The target is a PhzF family phenazine biosynthesis protein from Pseudoduganella buxea, possibly a single domain of it.

Target sequence: MCLHATLAAARVLLDMAPGPLTVRTALRGQRLVLSRRGGDVFIELAPQPVPAPALTTELATRLVPGIVLVSAPAIASVGSPKLLLEVRDASALQALRPDLAAIHAWGKEAGVSGCYAWCRRADGSLEGRNFNHLDPALEDSATGVAAGALTVLLGQAVTLYQGANVGRPCLLRTAFEDGCILLGGAAHYLQRD

Starting minibinder: GSTVFYAGEWRVELFRDARRRPFVRVSRGRDEVVLQLSEADYRFSVRQAPYMDGLPLHVDPNN

Computed backbone of the complex, before any changes:
């Protein structure tokens, strides 16, 4: 599920029919609730069951050589499950050199959609990088399901920065309400006058 | 058949699969989502599509 495309879909559908709208993703059959709040649209997601493979620091080092974790590895999901790997700070995050082939192979066996490496910033926001493509040039600038996964892991709303490593910094915000995760963004039509 | 229109850079396709289940595909380059709709939402969307075509949709997750 691509966040940008889903926000576009939400705005288009909500302009054609009053919301909120319940839809299902074609790939996983996952139920999403689409809603509009002012000029923004929101995608409501629920925590999803995750596989329970063995998670060790040795696994993390195999997938991301040189990584130094500051907390135990965890898997969380609001759609595609992510292996969440916390590092010390933005410097450590930017320096990571994942073994993308190892991540892909492990993910296929474990039923996990790659790794999301992340850190806490001093101001309480988070920063992250998504490792789920075999081609390093395809590293995402924004990963909505990872923002959702971190919201599940931490049990609270997050402000997440991503994309600095690919030259396109992005900001993702979540809410966590009644056990559900809301992903939002601006989706509006430009004025012609 | 299928119904296609554009909202900004986003190609919006309303279609049915081989089992006649209704979907919408929204795409821009590599960015894509495919969603299954209710029958009512699909039919309403097909009726509204001509009024949506060419609207200059802007999407920004950076809020």
């Amino acid at each position: 599920m691509c966040l940008h495309a889903t926000l576009a879909a939400a705005r288009v559908l909500l302009d054609m029919a009053p919301g909120p709208l319940t839809v299902r993703t074609a790939l996983r059959g996952q139920r999403l609730v689409l809603s509009r709040r002012g000029g923004d649209v929101f995608i409501e997601l629920a925590p999803q069951p995750v596989p329970a493979p063995a998670l060790t620091t040795e696994l993390a080092t195999r997938l991301v050589p040189g990584i130094v974790l500051v907390s135990a590895p965890a898997i969380a999901s609001v759609g595609s499950p992510k292996l969440l790997l916390e590092v010390r700070d933005a410097s450590a995050l930017q320096a990571l050199r994942p073994d993308l082939a190892a991540i892909h192979a492990w993910g296929k066996e474990a039923g996990v959609s790659g790794c999301y490496a992340w850190c806490r910033r001093a101001d309480g926001s988070l920063e992250g990088r998504n490792f789920n493509h075999l081609d390093p040039a395809l590293e995402d600038s924004a990963t909505g399901v990872a923002a959702g996964a971190l919201t599940v892991l931490l049990g609270q709303a997050v402000t997440l920065y991503q994309g600095a490593n690919v030259g396109r910094p992005c900001l993702l915000r979540t809410a966590f309400e009644d056990g559900c995760i809301l992903l939002g963004g601006a989706a509006h039509y430009l004025q012609r006058d | 058949g299928s119904t296609v229109f554009y909202a900004g850079e986003w190609r919006v396709e309303l279609f049915r699969d081989a089992r006649r289940r209704p979907f919408v595909r929204v795409s821009r380059g590599r960015d894509e989502v495919v969603l299954q709709l209710s029958e009512a939402d699909y039919r309403f969307s097909v009726r509204q599509a001509p009024y949506m075509d060419g609207l200059p949709l802007h999407v920004d997750p950076n809020n």

All structures and outcomes here are computed predictions, plausible but untested by experiment.

Round 1 is A7V+Q36R. Binder Ala7, in strand 1, grazes target Val12, and Gln36, in strand 4, pairs backbones with target Arg24. This variant is predicted to bind better and becomes the current lead. Both contacts persist, and binder Met52 now reaches target Val12. Tighter hydrophobic packing there may help, but neither substitution can be credited alone.

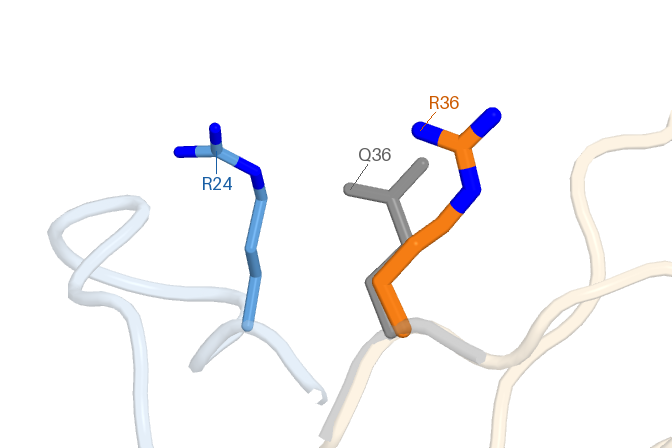
Q36R beside target Arg24, with the old side chain gray, the new one orange and target residues blue. The close-ups each come from a single predicted structure, whose polar contacts are dashed; the text counts only contacts that most of the models share.

Round 2 tries F44Y+M52F in helix 1, where Phe44 rests on target Met16 and Met52 lies across target Val12, Asp15 and Met16. Under this pair, predicted binding is worse. Tyr44 adds a hydrogen bond to the Met16 backbone, but Phe52 loses Val12. A rigid ring may follow the target's helix less well than flexible methionine.

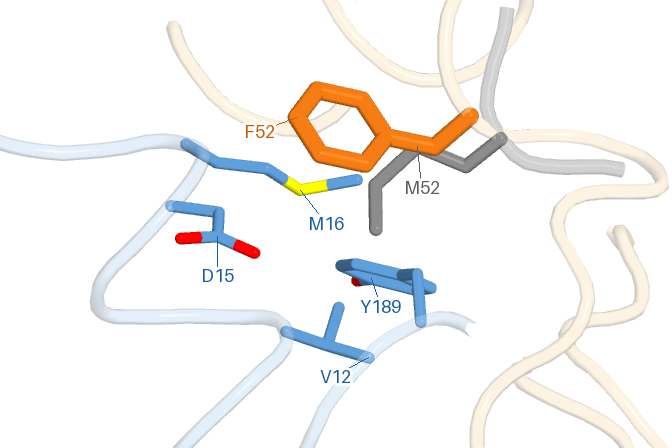
M52F with target Val12, Asp15, Met16 and Tyr189.

Round 3 is F5W+L57M. Phe5, in strand 1, contacts target Val12, while Leu57, in strand 5, sits among target Ala8, Arg11, Ala187, His188 and Tyr189. For modelled binding, the pair is detrimental. Trp5 only skims Val12, and Met57 gives up Ala187 and His188, so it probably fills the space between the target's helix and strand less fully.

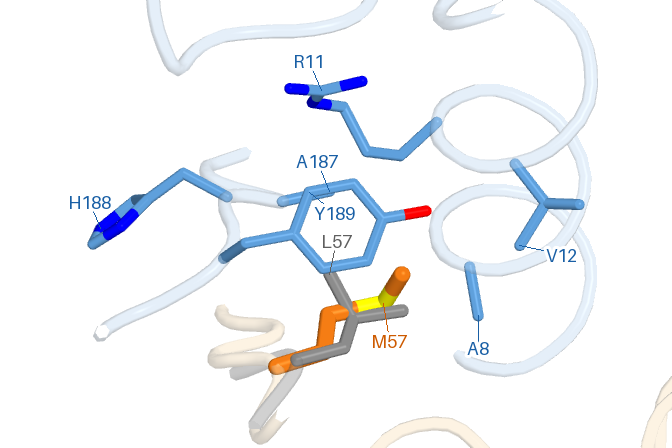
L57M among target Ala8, Arg11, Val12, Ala187, His188 and Tyr189.

Round 4 brings R28H+P61A. Arg28, in strand 3, brushes target His4, and Pro61, in the C-terminal tail, leans on target Leu3 and His4. The predicted effect on binding is negative. His28 makes no stable contact and Ala61 keeps only His4. Removing the proline plausibly costs both nonpolar surface and tail stiffness.

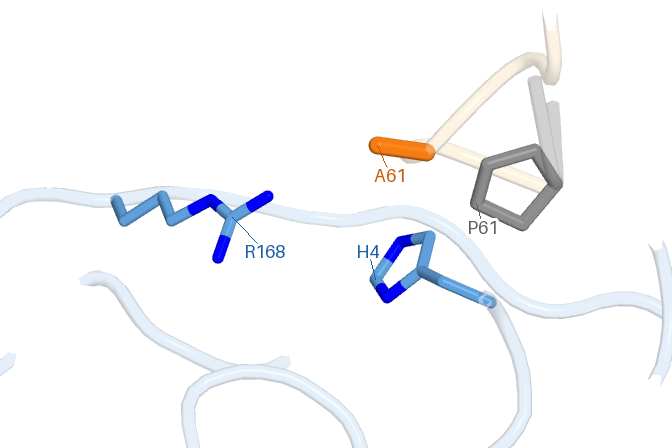
P61A with target His4 and Arg168, the old binder overlaid on the new pose.

Round 5 is V34M+P56F. Val34, in strand 4, touches and pairs backbones with target Ala26. Pro56, in the loop before strand 5, does the same with target Leu190 and also contacts target Tyr189 and Arg192. This variant is expected to bind far worse. Met34 keeps its contacts, but Phe56 loses Tyr189 and Arg192. Proline may be shaping the loop to lie along the target.

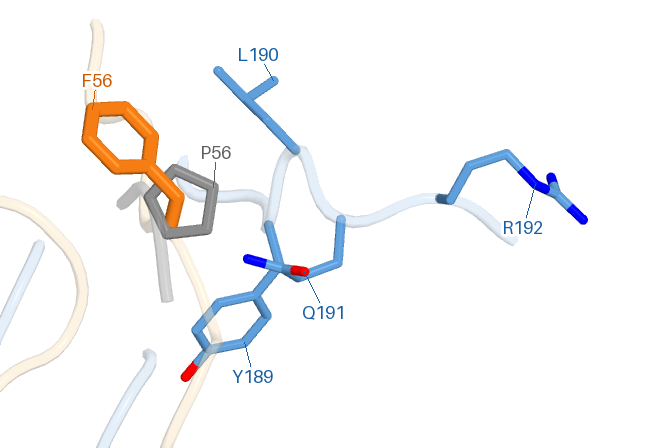
P56F beside target Tyr189, Leu190, Gln191 and Arg192.

Round 6 changes the tail with P61E+N63D. Pro61 touches target Leu3 and His4, and the Asn63 backbone hydrogen-bonds to target Arg173. Under these substitutions, computed binding is worse. Glu61 retains only His4, Asp63 has no lasting contact, and binder Asn62 loses its hydrogen bond to target Leu171. The more acidic, flexible tail appears to loosen.

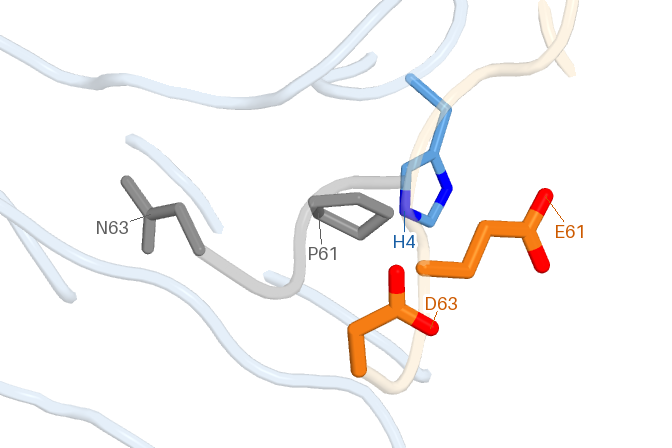
P61E+N63D near target His4, with the old binder superposed on the new pose.

Round 7 is V33W+V59A. Val33, in strand 4, meets target Ala5, and Val59, in strand 5, nestles against target His4, Leu7 and Ala8. For predicted binding, the pair is highly detrimental. No reliable bound arrangement emerges, so the cause is uncertain. Tryptophan could crowd the target's helix, and alanine could leave a cavity.

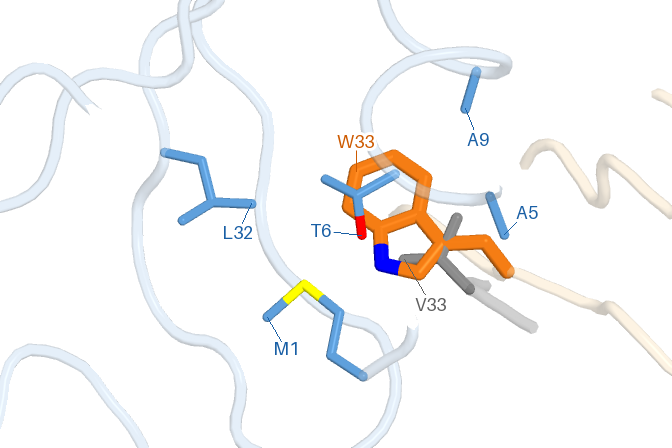
V33W with target Met1, Ala5, Thr6, Ala9 and Leu32.

Round 8 tries L55W+P56E. These loop residues both touch target Tyr189, and Pro56 also meets target Leu190 and Arg192. The modelled effect on binding is strongly negative. Trp55 keeps Tyr189 and adds target Gln191, but Glu56 holds only Leu190. The same losses occur with Phe56, again suggesting a need for proline, though the bulky Trp55 may contribute.

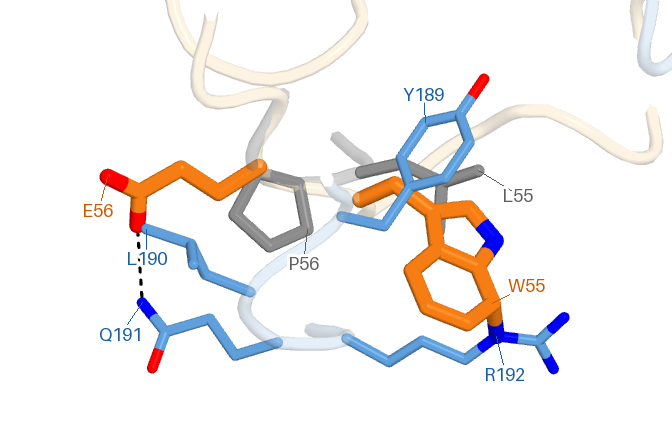
L55W+P56E beside target Tyr189, Leu190, Gln191 and Arg192.

Round 9 is R28L+D31A. Arg28 lightly touches target His4, and Asp31, in strand 4, lies against target Cys2. The variant is predicted to bind far worse. Leu28 has no persistent contact, and Ala31 merely grazes target Cys2 and Ala5. These small losses hardly explain the drop, although the charged pair might support the binder's own hairpin.

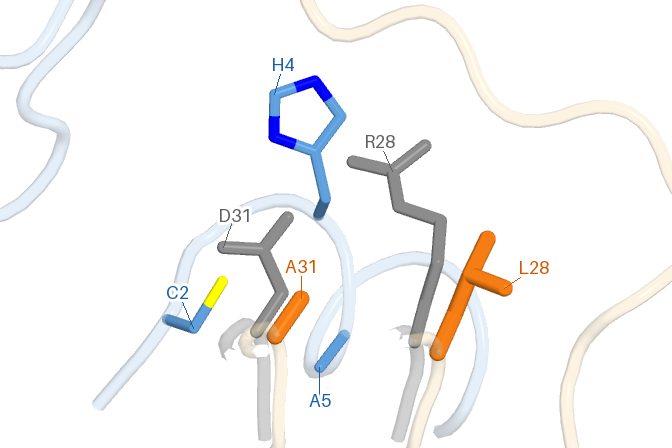
R28L+D31A near target Cys2, His4 and Ala5.

Round 10 introduces F23M+L57Y. Phe23, in strand 3, covers target Ala26, and Leu57 bridges the target's helix at Ala8 and Arg11 and its strand at Ala187 to Tyr189. Under this pair, predicted binding is about the same, and the current lead stays. Met23 keeps Ala26, while Tyr57 trades leucine's packing for a hydrogen bond to target Asp15. The polar gain may offset the loss.

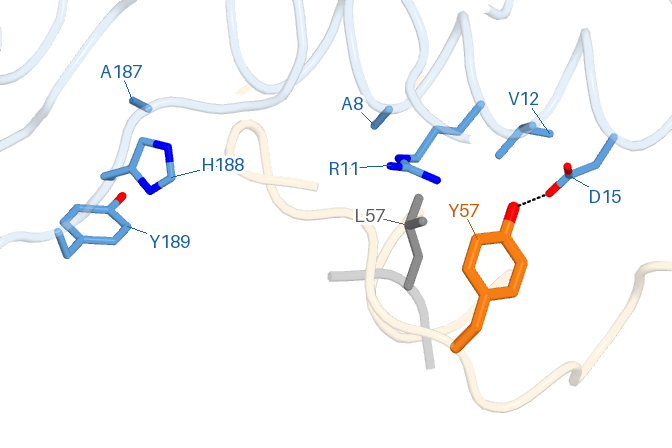
L57Y with target Ala8, Arg11, Val12, Asp15, Ala187, His188 and Tyr189.

Round 11 is L35Y+P56A. Leu35, in strand 4, rests on target Val23 and Thr25, and Pro56 lies along target Tyr189, Leu190 and Arg192. For computed binding, the pair is detrimental. Tyr35 adds target Thr6, Ala9 and Leu32, hydrogen-bonding to Thr6, but Ala56 keeps only Leu190. The missing proline may outweigh those gains, or tyrosine may fit too tightly.

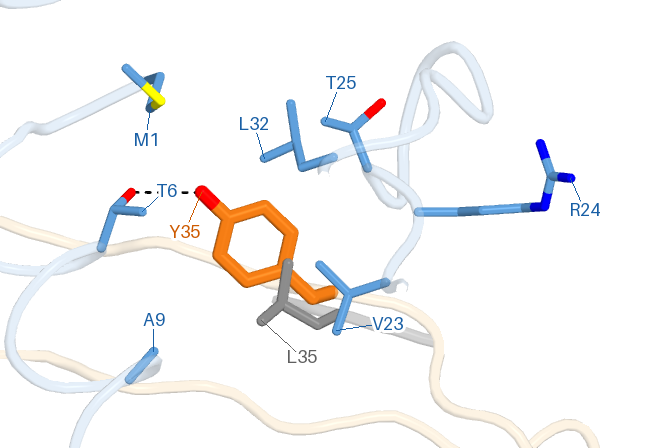
L35Y among target Met1, Thr6, Ala9, Val23, Arg24, Thr25 and Leu32.

Round 12 pairs R30W+L57Y. Arg30, in the turn before strand 4, contacts target Leu138, and Leu57 occupies its site between target Ala8 and Tyr189. The expected effect on binding is negative. Trp30 finds no steady partner. Tyr57 hydrogen-bonds to target Asp15 and the Arg11 backbone but leaves the target's strand. Since Tyr57 is tolerated alongside Met23, suspicion falls on Trp30, without proof.

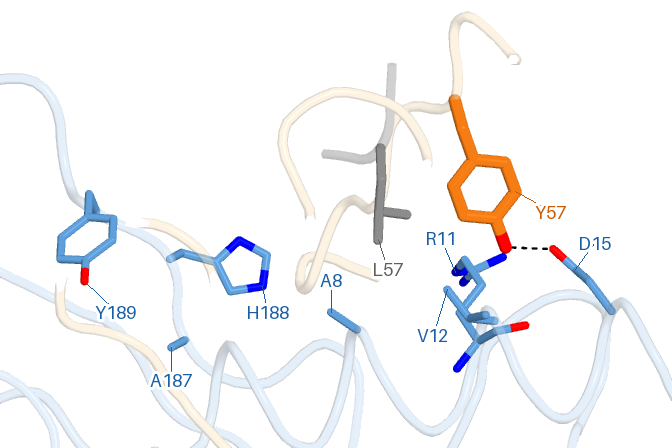
L57Y shown against target Ala8, Arg11, Val12, Asp15, Ala187, His188 and Tyr189.

Round 13 is V7I+F44K. Val7 only just reaches target Val12, and Phe44 rests on target Met16. This variant is predicted to bind better and becomes the current lead. The longer Ile7 contacts both Val12 and target Tyr189, while Lys44 stays against Met16 and hydrogen-bonds to its backbone. Lysine suits the end of a helix, where carbonyls are exposed. However, Tyr44 also bonds to that backbone in a weaker design, so the bond alone may not explain the gain.

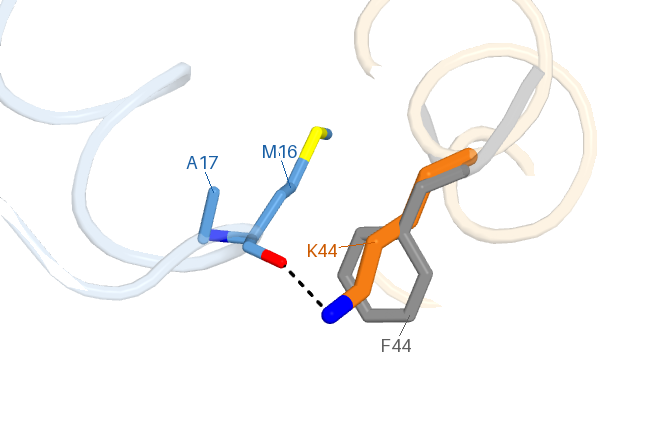
F44K beside target Met16 and Ala17.

Round 14 tries R36L+V59F. Arg36 lies against target Arg24 and pairs with its backbone, and Val59 contacts target His4, Leu7 and Ala8. Under these substitutions, modelled binding is far worse. Leu36 keeps only the backbone bond. Phe59 adds target Ala187, but binder Leu57 loses target Arg11 and Pro56 loses target Tyr189, suggesting that the ring nudges strand 5 out of place.

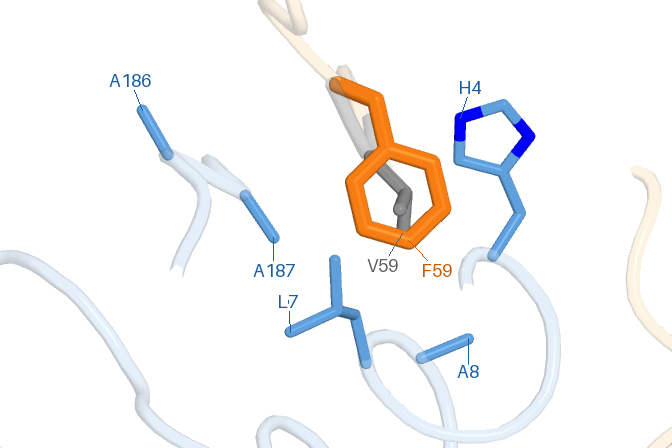
V59F among target His4, Leu7, Ala8, Ala186 and Ala187.

Round 15 is P61K+N63D. Pro61 now sits against target Leu3, His4, Leu7 and Leu172, and Asn63 touches target Arg173. For predicted binding, the pair is detrimental. Neither new residue holds a contact. As with alanine and glutamate, lysine seems a poor replacement for a compact ring in this leucine-rich patch, though Asp63 may share the blame.

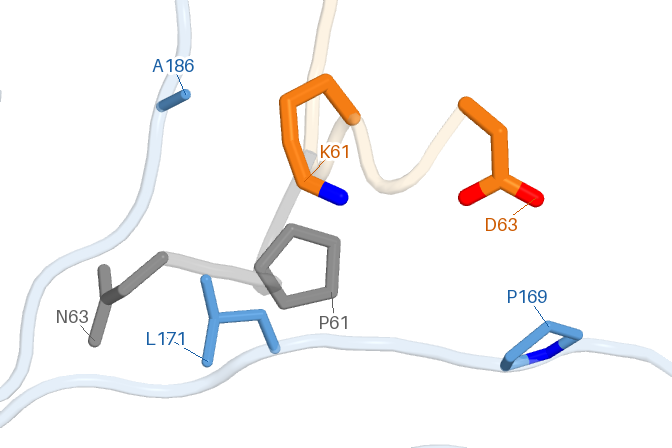
P61K+N63D with target Pro169, Leu171 and Ala186, the old binder overlaid on the new pose.

Round 16 brings K44F+N62M. Lys44 touches target Met16 and bonds to its backbone, while Asn62 contacts target Cys170 and Leu171, hydrogen-bonding to the latter's backbone. The computed effect on binding is negative. Phe44 cannot make lysine's bond. Met62 moves to target Asp40, Phe42, Gly184 and Gly185, pairing backbones with Gly184, and binder Pro61 loses target Leu172. The rerouted tail may not repay the two polar anchors lost.

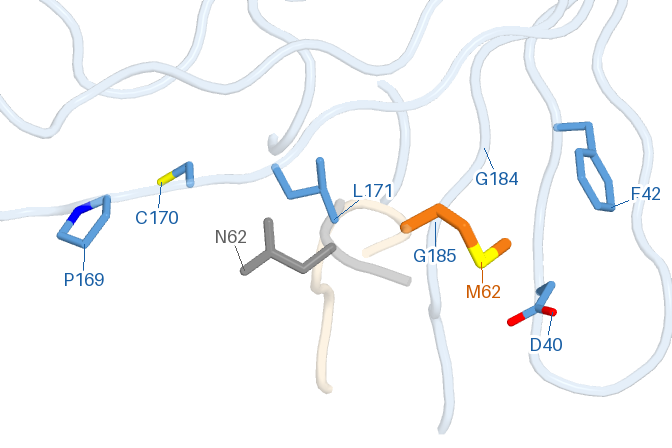
N62M with target Asp40, Phe42, Pro169, Cys170, Leu171, Gly184 and Gly185.

Round 17 is I7G+V26P. Ile7 touches target Val12 and Tyr189, and Val26, in strand 3, faces target Ala9. The variant is expected to bind far worse. Gly7 has no stable contact, Pro26 meets target Ala5 and Ala9, and binder Lys44 loses target Met16. Both new residues are poor strand formers, so the binder's sheet is probably disturbed.

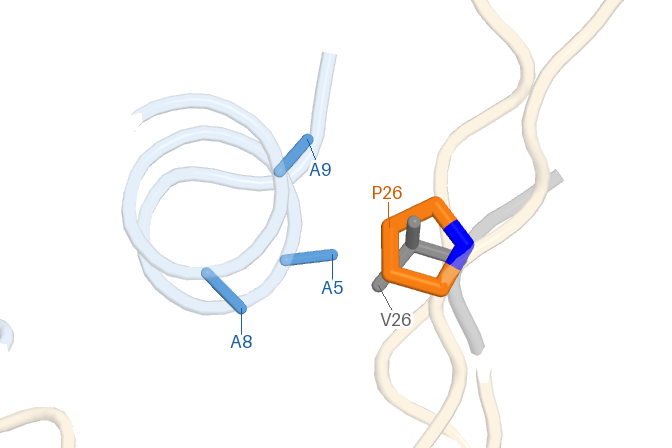
V26P against target Ala5, Ala8 and Ala9.

Round 18 tries V33E+L55F. Val33 sits on target Ala5 and Leu55 on target Tyr189. Under this pair, predicted binding is far worse. Glu33 keeps Ala5 and hydrogen-bonds to target Thr6, while Phe55 keeps Tyr189 but binder Pro56 loses it. Partly burying a carboxylate may cost more than one hydrogen bond returns, and the larger ring may displace the loop.

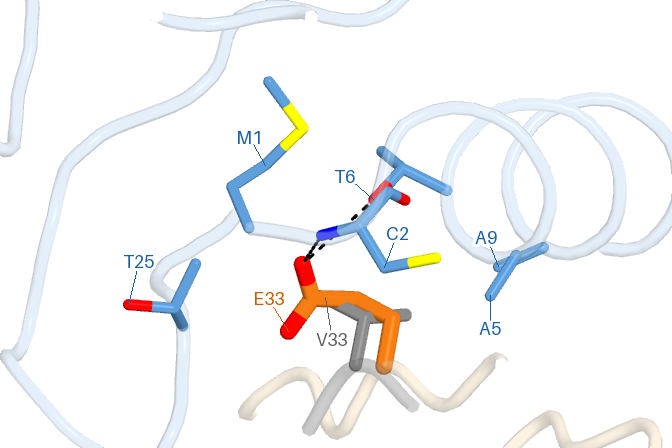
V33E among target Met1, Cys2, Ala5, Thr6, Ala9 and Thr25.

The best design overall is the lead from round 13, which differs from the start by A7I+Q36R+F44K. It is predicted to bind far better than the starting minibinder, with a confidently modelled interface.

Final sequence: GSTVFYIGEWRVELFRDARRRPFVRVSRGRDEVVLRLSEADYRKSVRQAPYMDGLPLHVDPNN

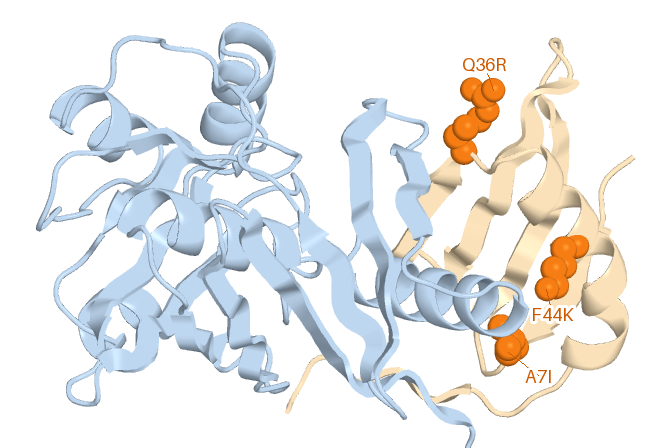
The final complex, with the target pale blue, the binder pale orange and the side chains that differ from the start as orange spheres.

The predictions favor a binder that covers the target's N-terminal helix and pairs with a strand on either side. Binder Val34 and Arg36 bond to the backbone of target Ala26 and Arg24, while binder Pro56, His58 and Asp60 bond to that of target Leu190, His188 and Ala186. Against the helix, the favored side chains are mostly medium-sized and nonpolar: isoleucine at binder position 7, valine at 26, 33 and 59, methionine at 52 and leucine at 57, where tyrosine can be tolerated. The unvaried binder Trp10 also covers this helix.

Around the edges of the interface, the predictions favor Lys44 at the helix's end, Leu55 and Pro56 beside target Tyr189, and Pro61 and Asn62 holding the tail, with binder Arg28, Arg30 and Asp31 retained. They argue against replacing either proline, putting bulky rings at binder positions 33, 55 or 59, adding charge at 33 or in the tail, and placing glycine or proline within the sheet. Every substitution was tried with a partner, so these preferences are inferences, best supported where several variants agree, as at the two prolines.